A binder at this site on a periplasmic protein from Neisseria bacilliformis had to fit a helix and a neighboring strand at once. Nonpolar side chains lay among hydroxyls, amides and backbone groups, so covering the surface meant burying polar atoms that would need new partners in place of water.

Target sequence: MNKKTALLTALVLAASVHAAQAKDIKIQENSAGLPAPLTQNLANTAVSMGVQEPLTIKKSGEGVSISGSNATRCNIKLNDGKIAGVSCK

Starting nanobody, numbered sequentially along the chain: QVQLVESGGGLVQAGGSLRLSCAASGFTSSVEIFAWYRQAPGKEREWVAAINFGGSSTKYADSVKGRFTISRDNAKNTVYLQMNSLKPEDTAVYYCYVFASRVYWGQGTQVTVSA

Co-folded model of the target and the binder:
């Protein structure tokens, strides 16, 4: 793919092939101190369950609590750096 | 290779019902989150509903609460959206969405609600 056509085609094909970068999720506060890749996964999990940006991520027990600009809150349990459970209210 | 196959869209009169399905295949582990998004002509894509792996957490956009129900069948790796009391405002392309380490999108299914 050439450069400019590939970007437009990749956005369409990436929706089909799932190769496109997710847009940056706005995080206004993150006190959990976790590695960036895991933080991105946690943010995507919360947004996927309907938490609206910008997000607040706090350490909570063995995982994190994530909230945002709406009423939805998610508690995400971690085990060895991996998501072990998701509970959103 | 991951595939998401939506079905169940179509044309329905206001007040009617449709049930969307999305079968996910090619995942090496359980799908963490299934969700539905929709995009009406000239509008941004909006989140509609989501369900976690265990089914214990379901969430809905305010515009669909009480009318739409999300559910999943983990044995078939399939998510459903039961849409009742449909309104013309529900007219959109509905997209299946999976989060499983990264985001995956289906190709969309058209829902058209006539007055």
């Amino acid at each position: 793919m050439n450069k400019k056509t590939a970007l437009l085609t990749a956005l369409v094909l990436a929706a089909s092939v799932h190769a496109a970068q997710a847009k940056d999720i706005k995080i206004q506060e993150n006190s959990a101190g976790l590695p960036a890749p895991l933080t991105q996964n946690l943010a995507n999990t919360a947004v996927s369950m309907g938490v609206q940006e910008p997000l607040t991520i706090k350490k909570s027990g063995e995982g994190v609590s994530i909230s945002g600009s709406n009423a939805t809150r998610c508690n995400i349990k971690l085990n060895d750096g991996k998501i072990a459970g998701v509970s959103c209210k | 290779q991951v595939q998401l196959v939506e079905s169940g869209g179509g044309l329905v009169q206001a007040g009617g019902s449709l049930r969307l399905s999305c079968a996910a295949s090619g995942f090496t582990s359980s799908v963490e989150i299934f969700a539905w998004y929709r995009q009406a002509p000239g509008k941004e894509r909006e989140w509609v509903a989501a369900i976690n792996f265990g089914g214990s957490s379901t969430k809905y956009a305010d515009s669909v609460k009480g009318r739409f129900t999300i559910s999943r069948d983990n044995a078939k790796n399939t998510v459903y959206l039961q849409m009742n009391s449909l309104k013309p405002e529900d007219t959109a392309v509905y997209y299946c969405y999976v989060f499983a380490s990264r985001v995956y999108w289906g190709q969309g299914t058209q829902v058209t609600v006539s007055a």

The target's helix presented N41, N44, T45, S48 and M49, and its strand ran from I83 to K89. The binder's I33, W47, A50 and K59 surrounded M49, its Y97 and F99 lay along the helix, and its N52 and S57 hydrogen-bonded to the strand's backbone.

Every structure and outcome here was computed, and none was measured in an assay. Each step made replacements in the parent sequence, the best binder up to that point.

## Step 1: S57Q and S101Y

In the binder's CDR2, S57 lay against target C88 and hydrogen-bonded to its backbone, while S101 in CDR3 grazed target N41. Computationally, the binder carrying S57Q and S101Y bound less well than the parent sequence. Q57 kept the backbone bond but leaned on target S87, Y101 found no lasting partner, and binder N52 lost its bond to target V86. The longer glutamine may have disturbed the fit along the strand.

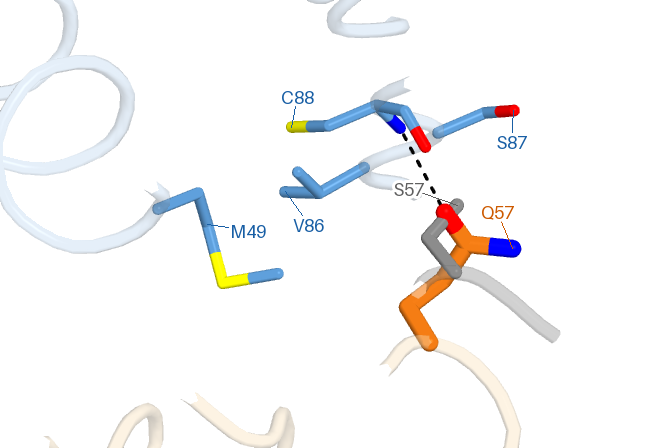
S57Q near target M49, V86, S87 and C88, with the old side chain gray, the new one orange and target residues blue. These views use one predicted model apiece and draw its polar contacts as dashes; some don't hold up in repeat predictions, and the text doesn't count them.

## Step 2: A35R

A35 in CDR1 only brushed target S48. With A35R in the binder, predicted affinity fell sharply, and no reliable complex emerged. There was probably too little room beside the helix for a long, charged side chain.

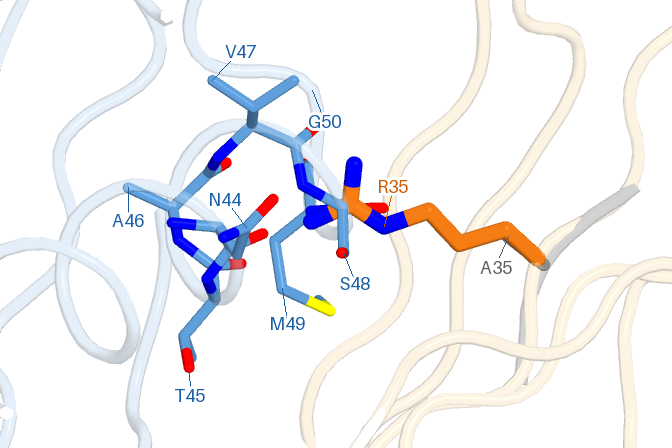
A35R superposed on the parent's pose, near target N44 through G50.

## Step 3: S57L and V103P

S57L replaced the serine bonded to target C88, and V103P a CDR3 valine that skimmed target N44. Against the parent sequence, the pair likely lost heavily on binding. The binder could not be placed with confidence. Leucine removed a hydroxyl and proline constrained the backbone, and either could have been responsible.

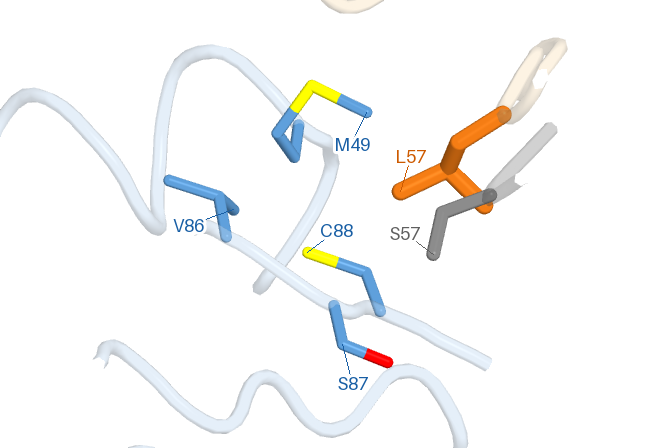
S57L near target M49, V86, S87 and C88.

## Step 4: A50S and Y97H

A50 in CDR2 rested on target M49, while Y97 in CDR3 both covered and hydrogen-bonded to target S48. Computationally, the binder carrying A50S and Y97H bound far less well than the parent, with no dependable pose. Serine may have made the surroundings of the methionine too polar, or histidine may have fallen short of S48.

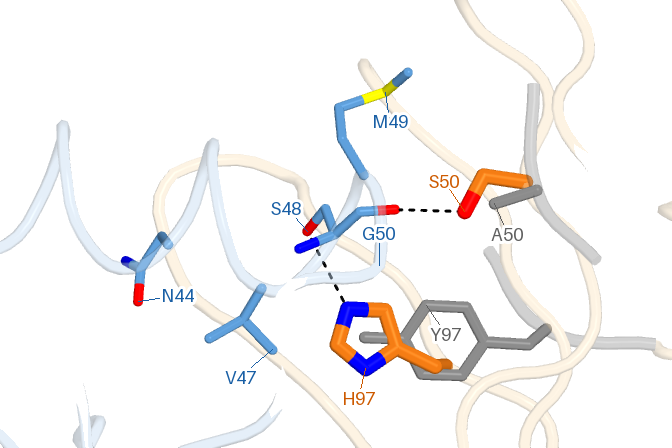
A50S and Y97H near target N44, V47, S48, M49 and G50.

## Step 5: S57Y

S57Y alone exchanged the small residue against target C88 for an aromatic one. Predicted affinity dropped steeply, and the binding geometry became uncertain. Tyrosine also carries a hydroxyl, but much farther from the backbone, which suggested that size and reach mattered here.

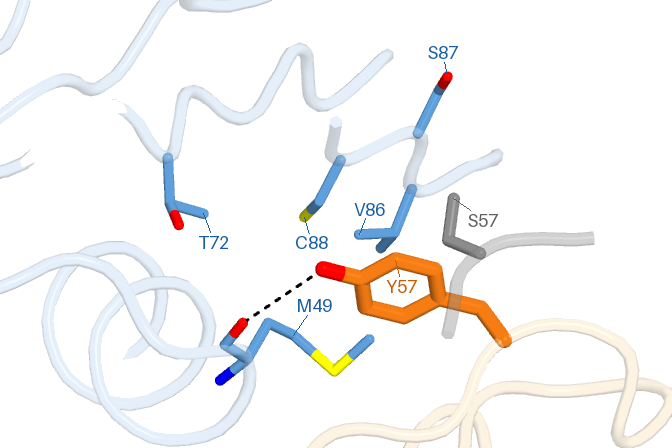
S57Y near target M49, T72, V86, S87 and C88.

## Step 6: N52L and Y104E

N52 in CDR2 hydrogen-bonded to the backbone of target V86, and Y104 in CDR3 barely reached target H18. Against the parent, N52L with Y104E likely lost on binding. In a shifted pose, L52 packed against target M49 and V86, E104 had no stable contact, and binder S57 no longer rested on C88. Nonpolar contact apparently failed to repay the lost backbone bond, although Y104E may have contributed.

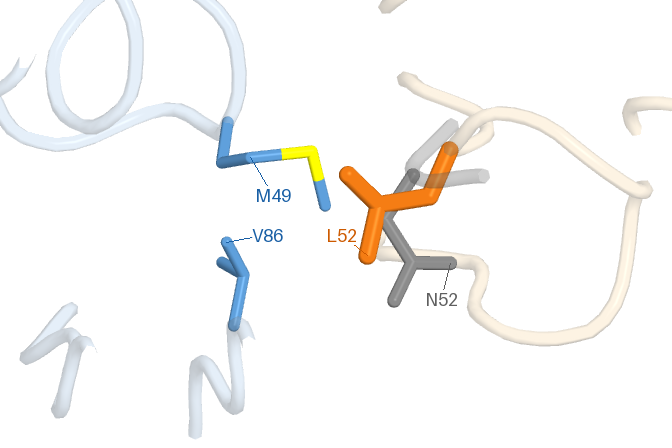
N52L near target M49 and V86.

## Step 7: A50F and S57D

A50F enlarged the residue on target M49, and S57D put a charge where serine met target C88. Computationally, this binder bound much more weakly than the parent and had no well-defined pose. The ring may have crowded the methionine, while a carboxylate cannot donate a hydrogen bond to a backbone carbonyl.

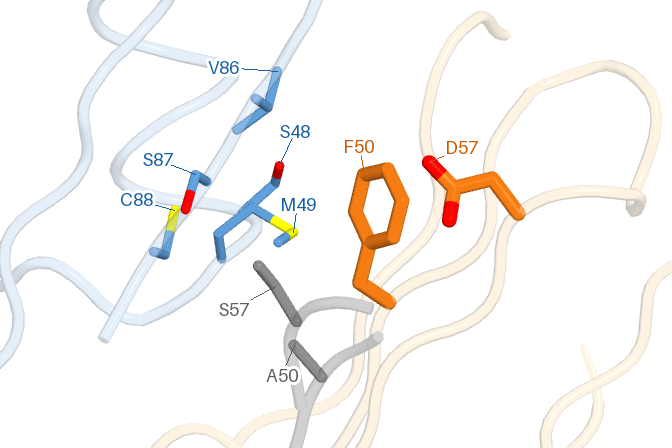
A50F and S57D near target S48, M49, V86, S87 and C88.

## Step 8: S57M and Y97E

S57M and Y97E replaced the hydroxyl-bearing partners of target C88 and S48, respectively. With both in the binder, expected affinity fell a long way. No credible complex formed, perhaps because the strand and helix contacts were disturbed together.

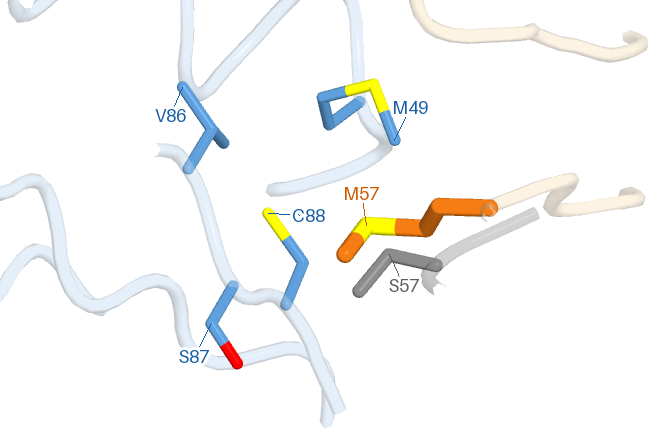
S57M near target M49, V86, S87 and C88.

## Step 9: F53A and S101Q

F53 in CDR2 had no lasting target contact, and S101 only grazed target N41. Against the parent, F53A with S101Q likely won on binding, and this variant became the parent sequence.

The pose shifted. Q101 hydrogen-bonded through its own backbone to target N41 and also bonded to the backbone of target I83, while binder K59 gained a bond to the backbone of target K89. Glutamine's flexible reach plausibly helped link helix and strand. A53 stayed clear of the target, but an indirect contribution could not be excluded.

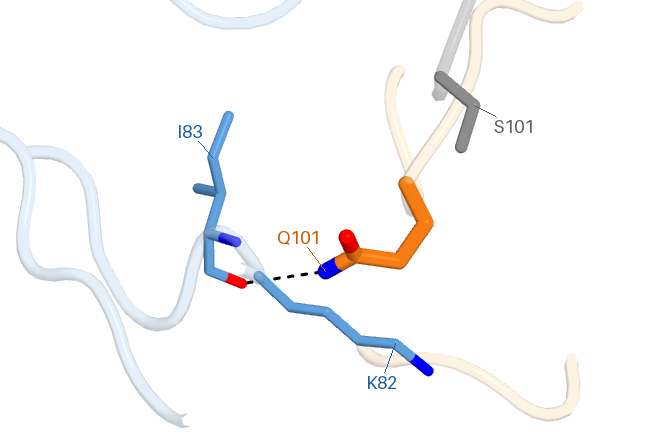
S101Q near target K82 and I83.

## Step 10: N52K and R102N

N52 still bonded to the backbone of target V86, whereas R102 in CDR3 had no regular partner. Computationally, the binder carrying N52K and R102N bound far worse than the new parent, and its placement was unreliable. Lysine probably could not reproduce the short amide's geometry, though R102N was not tested separately.

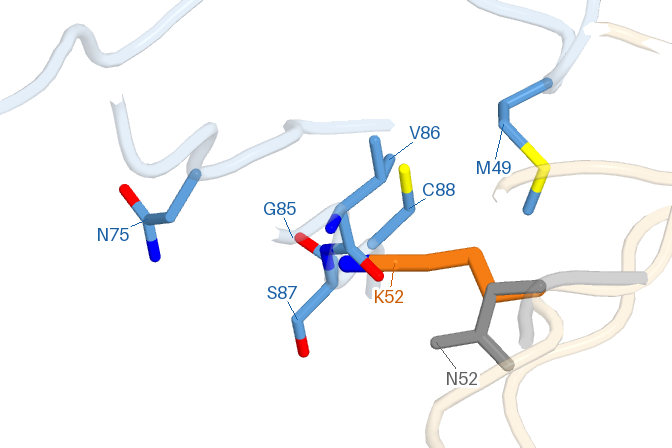
N52K superposed on the parent's pose, near target M49, N75 and G85 through C88.

## Step 11: S57R and Y97F

S57 bonded to target C88, and Y97 in this parent simply packed against target S48. When S57R and Y97F were introduced, predicted affinity fell sharply, leaving no trustworthy pose. Phenylalanine preserved the ring, so the bulky arginine seemed the likelier cause, but the missing tyrosine hydroxyl could also have mattered.

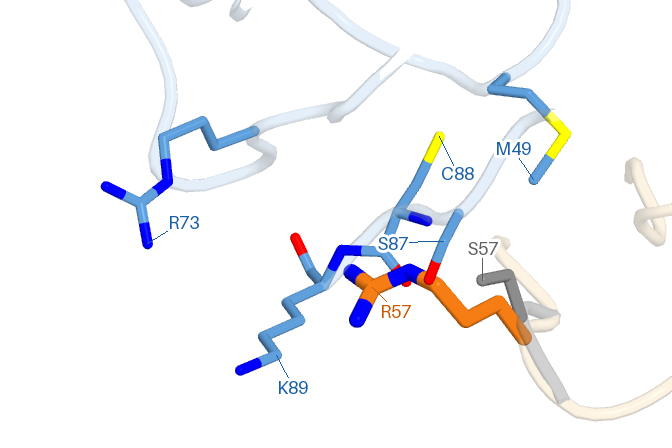
S57R superposed on the parent's pose, near target M49, R73, S87, C88 and K89.

## Step 12: N52G and F99H

N52 held the backbone of target V86, and F99 in CDR3 lay against target N41 and I83. Against the parent, N52G with F99H likely lost by a wide margin.

In the altered pose, H99 hydrogen-bonded to target N41 and T45 and packed along the helix, but G52 merely brushed target M49. The bonds from binder K59 to K89 and from binder Q101 to N41 also disappeared. The new helix contacts seemingly could not offset a looser hold on the strand.

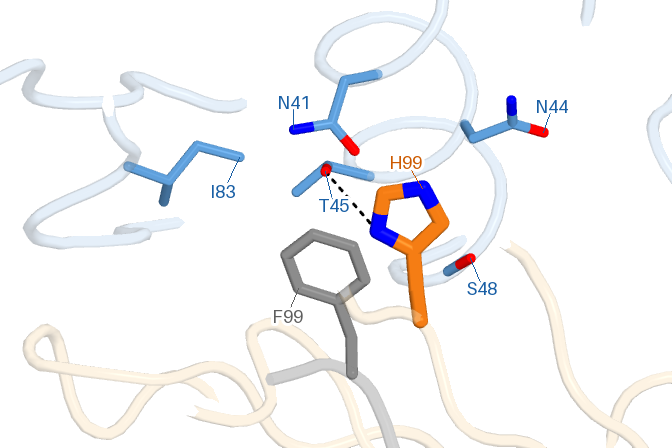
F99H near target N41, N44, T45, S48 and I83.

## Step 13: A50T and S57H

A50T added a branch to the residue on target M49, and S57H placed a ring at the contact with target C88. Computationally, the pair made binding much less favorable, and no convincing complex resulted. Both replacements added volume where space was probably scarce.

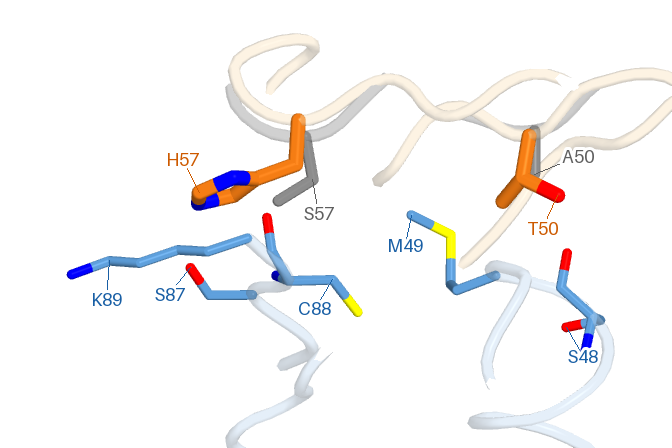
A50T and S57H superposed on the parent's pose, near target S48, M49, S87, C88 and K89.

## Step 14: I33Y and Q101N

I33 in CDR1 sat against target T45 and M49, while Q101 linked target N41 and I83. With I33Y and Q101N, modelled affinity dropped greatly and the pose was left unresolved. Tyrosine may have been too large beside the methionine, or asparagine too short to reach the strand.

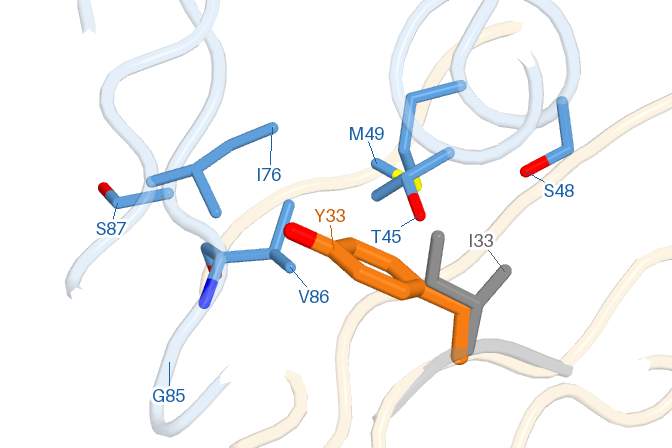
I33Y superposed on the parent's pose, near target T45, S48, M49, I76 and G85 through S87.

## Step 15: Y97R and R102F

Y97 covered target S48, and R102 had no persistent contact. Against the parent, Y97R with R102F likely lost on binding. R97 hydrogen-bonded to S48, while F102 remained unengaged. As the pose moved, binder I33 and F99 gained helix contacts, but binder S57, K59 and F99 gave up contacts with the strand. That trade may explain the loss.

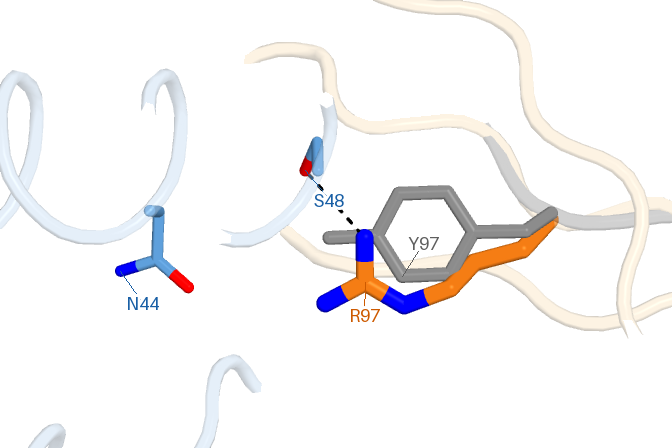
Y97R near target N44 and S48, with the old binder superposed on the new pose.

## Step 16: S30R and E32L

In CDR1, S30 had no steady partner, and E32 lightly touched target I83 through V86. Computationally, the binder carrying S30R and E32L bound more favorably, and it became the parent sequence. L32 packed against target I83 and A84, while R30 just reached A84. Leucine probably suited this nonpolar stretch better than a carboxylate that was costly to strip of water, although the replacements were not separated.

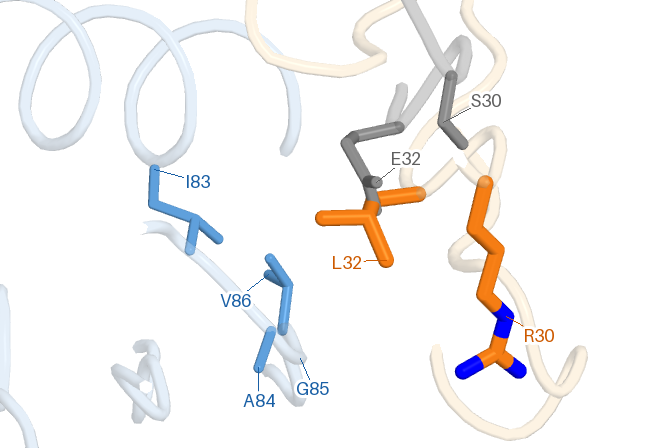
E32L and S30R near target I83, A84, G85 and V86.

## Step 17: F99N

F99 lay against target N41 and I83. With F99N in the binder, predicted affinity held about level, and the parent was retained. N99 hydrogen-bonded to target T45, which apparently compensated for the lost aromatic packing.

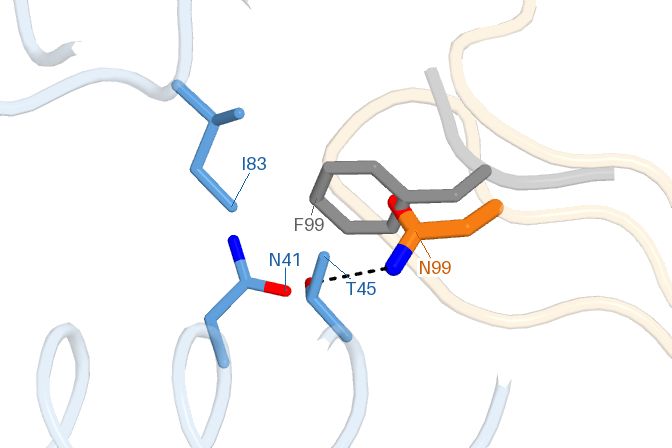
F99N near target N41, T45 and I83.

## Step 18: V103K

V103 made only glancing contact with target N44. Against the parent, V103K likely won on binding, and it was carried forward. K103 itself still barely reached N44, so its direct contacts did not explain the gain.

Elsewhere, binder R30 settled on target A84, binder I33 reached target S48, and binder Y97 regained its bond to S48. Meanwhile the K59 bond to target K89, the Q101 bond to target N41 and the F99 contact with target I83 were lost. The benefit may have come from a subtle reseating of the interface.

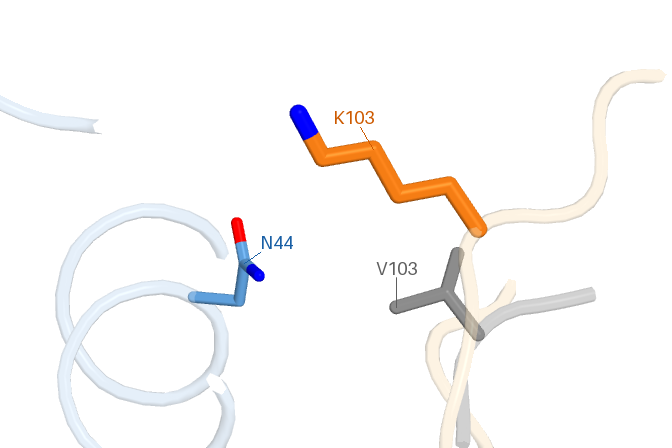
V103K near target N44.

## Step 19: I33H and Y97L

I33 now touched target T45, S48 and M49, and Y97 both covered and bonded to S48. Computationally, the binder carrying I33H and Y97L bound far less well than the parent, with no reliable placement. Histidine brought polarity to the methionine and leucine could not hydrogen-bond to the serine, so either might have undermined the helix contact.

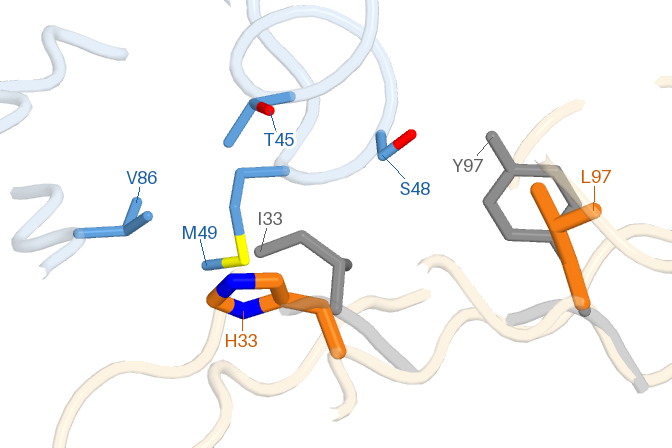
I33H and Y97L superposed on the parent's pose, near target T45, S48, M49 and V86.

## What the predictions favored

The best design came from step 18 and carried S30R, E32L, F53A, S101Q and V103K. It was predicted to bind far better than the starting nanobody, through a confidently modelled interface.

Final sequence: QVQLVESGGGLVQAGGSLRLSCAASGFTSRVLIFAWYRQAPGKEREWVAAINAGGSSTKYADSVKGRFTISRDNAKNTVYLQMNSLKPEDTAVYYCYVFAQRKYWGQGTQVTVSA

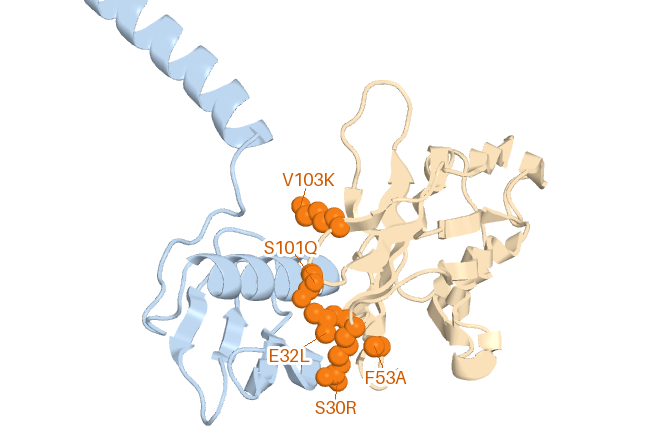
The final complex, with the target pale blue, the binder pale orange and side chains that differ from the start as orange spheres.

Around target M49, the predictions favored compact nonpolar side chains at binder I33 and A50, flanked by the unchanged W47 and K59. Along the strand, they favored short polar residues facing the backbone: N52 at target V86 and S57 at target C88. Farther along, nonpolar L32 covered target I83, and R30 packed against target A84 and bonded to its backbone in the final model.

On the helix, the predictions favored binder Y97, which offered target S48 both a ring and a hydroxyl. Position 99 accepted either phenylalanine or asparagine. At the margin, lysine was preferred to valine at 103, while A53 and Q101 were supported only as a pair.

The predictions argued against arginine at 35, anything larger than serine at 57, and replacement of I33, A50, N52 or Y97. Only A35R and S57Y were tested alone, so the other cautions rested on paired replacements. Overall, the models favored preserving the close fit at the center and seeking gains around its rim.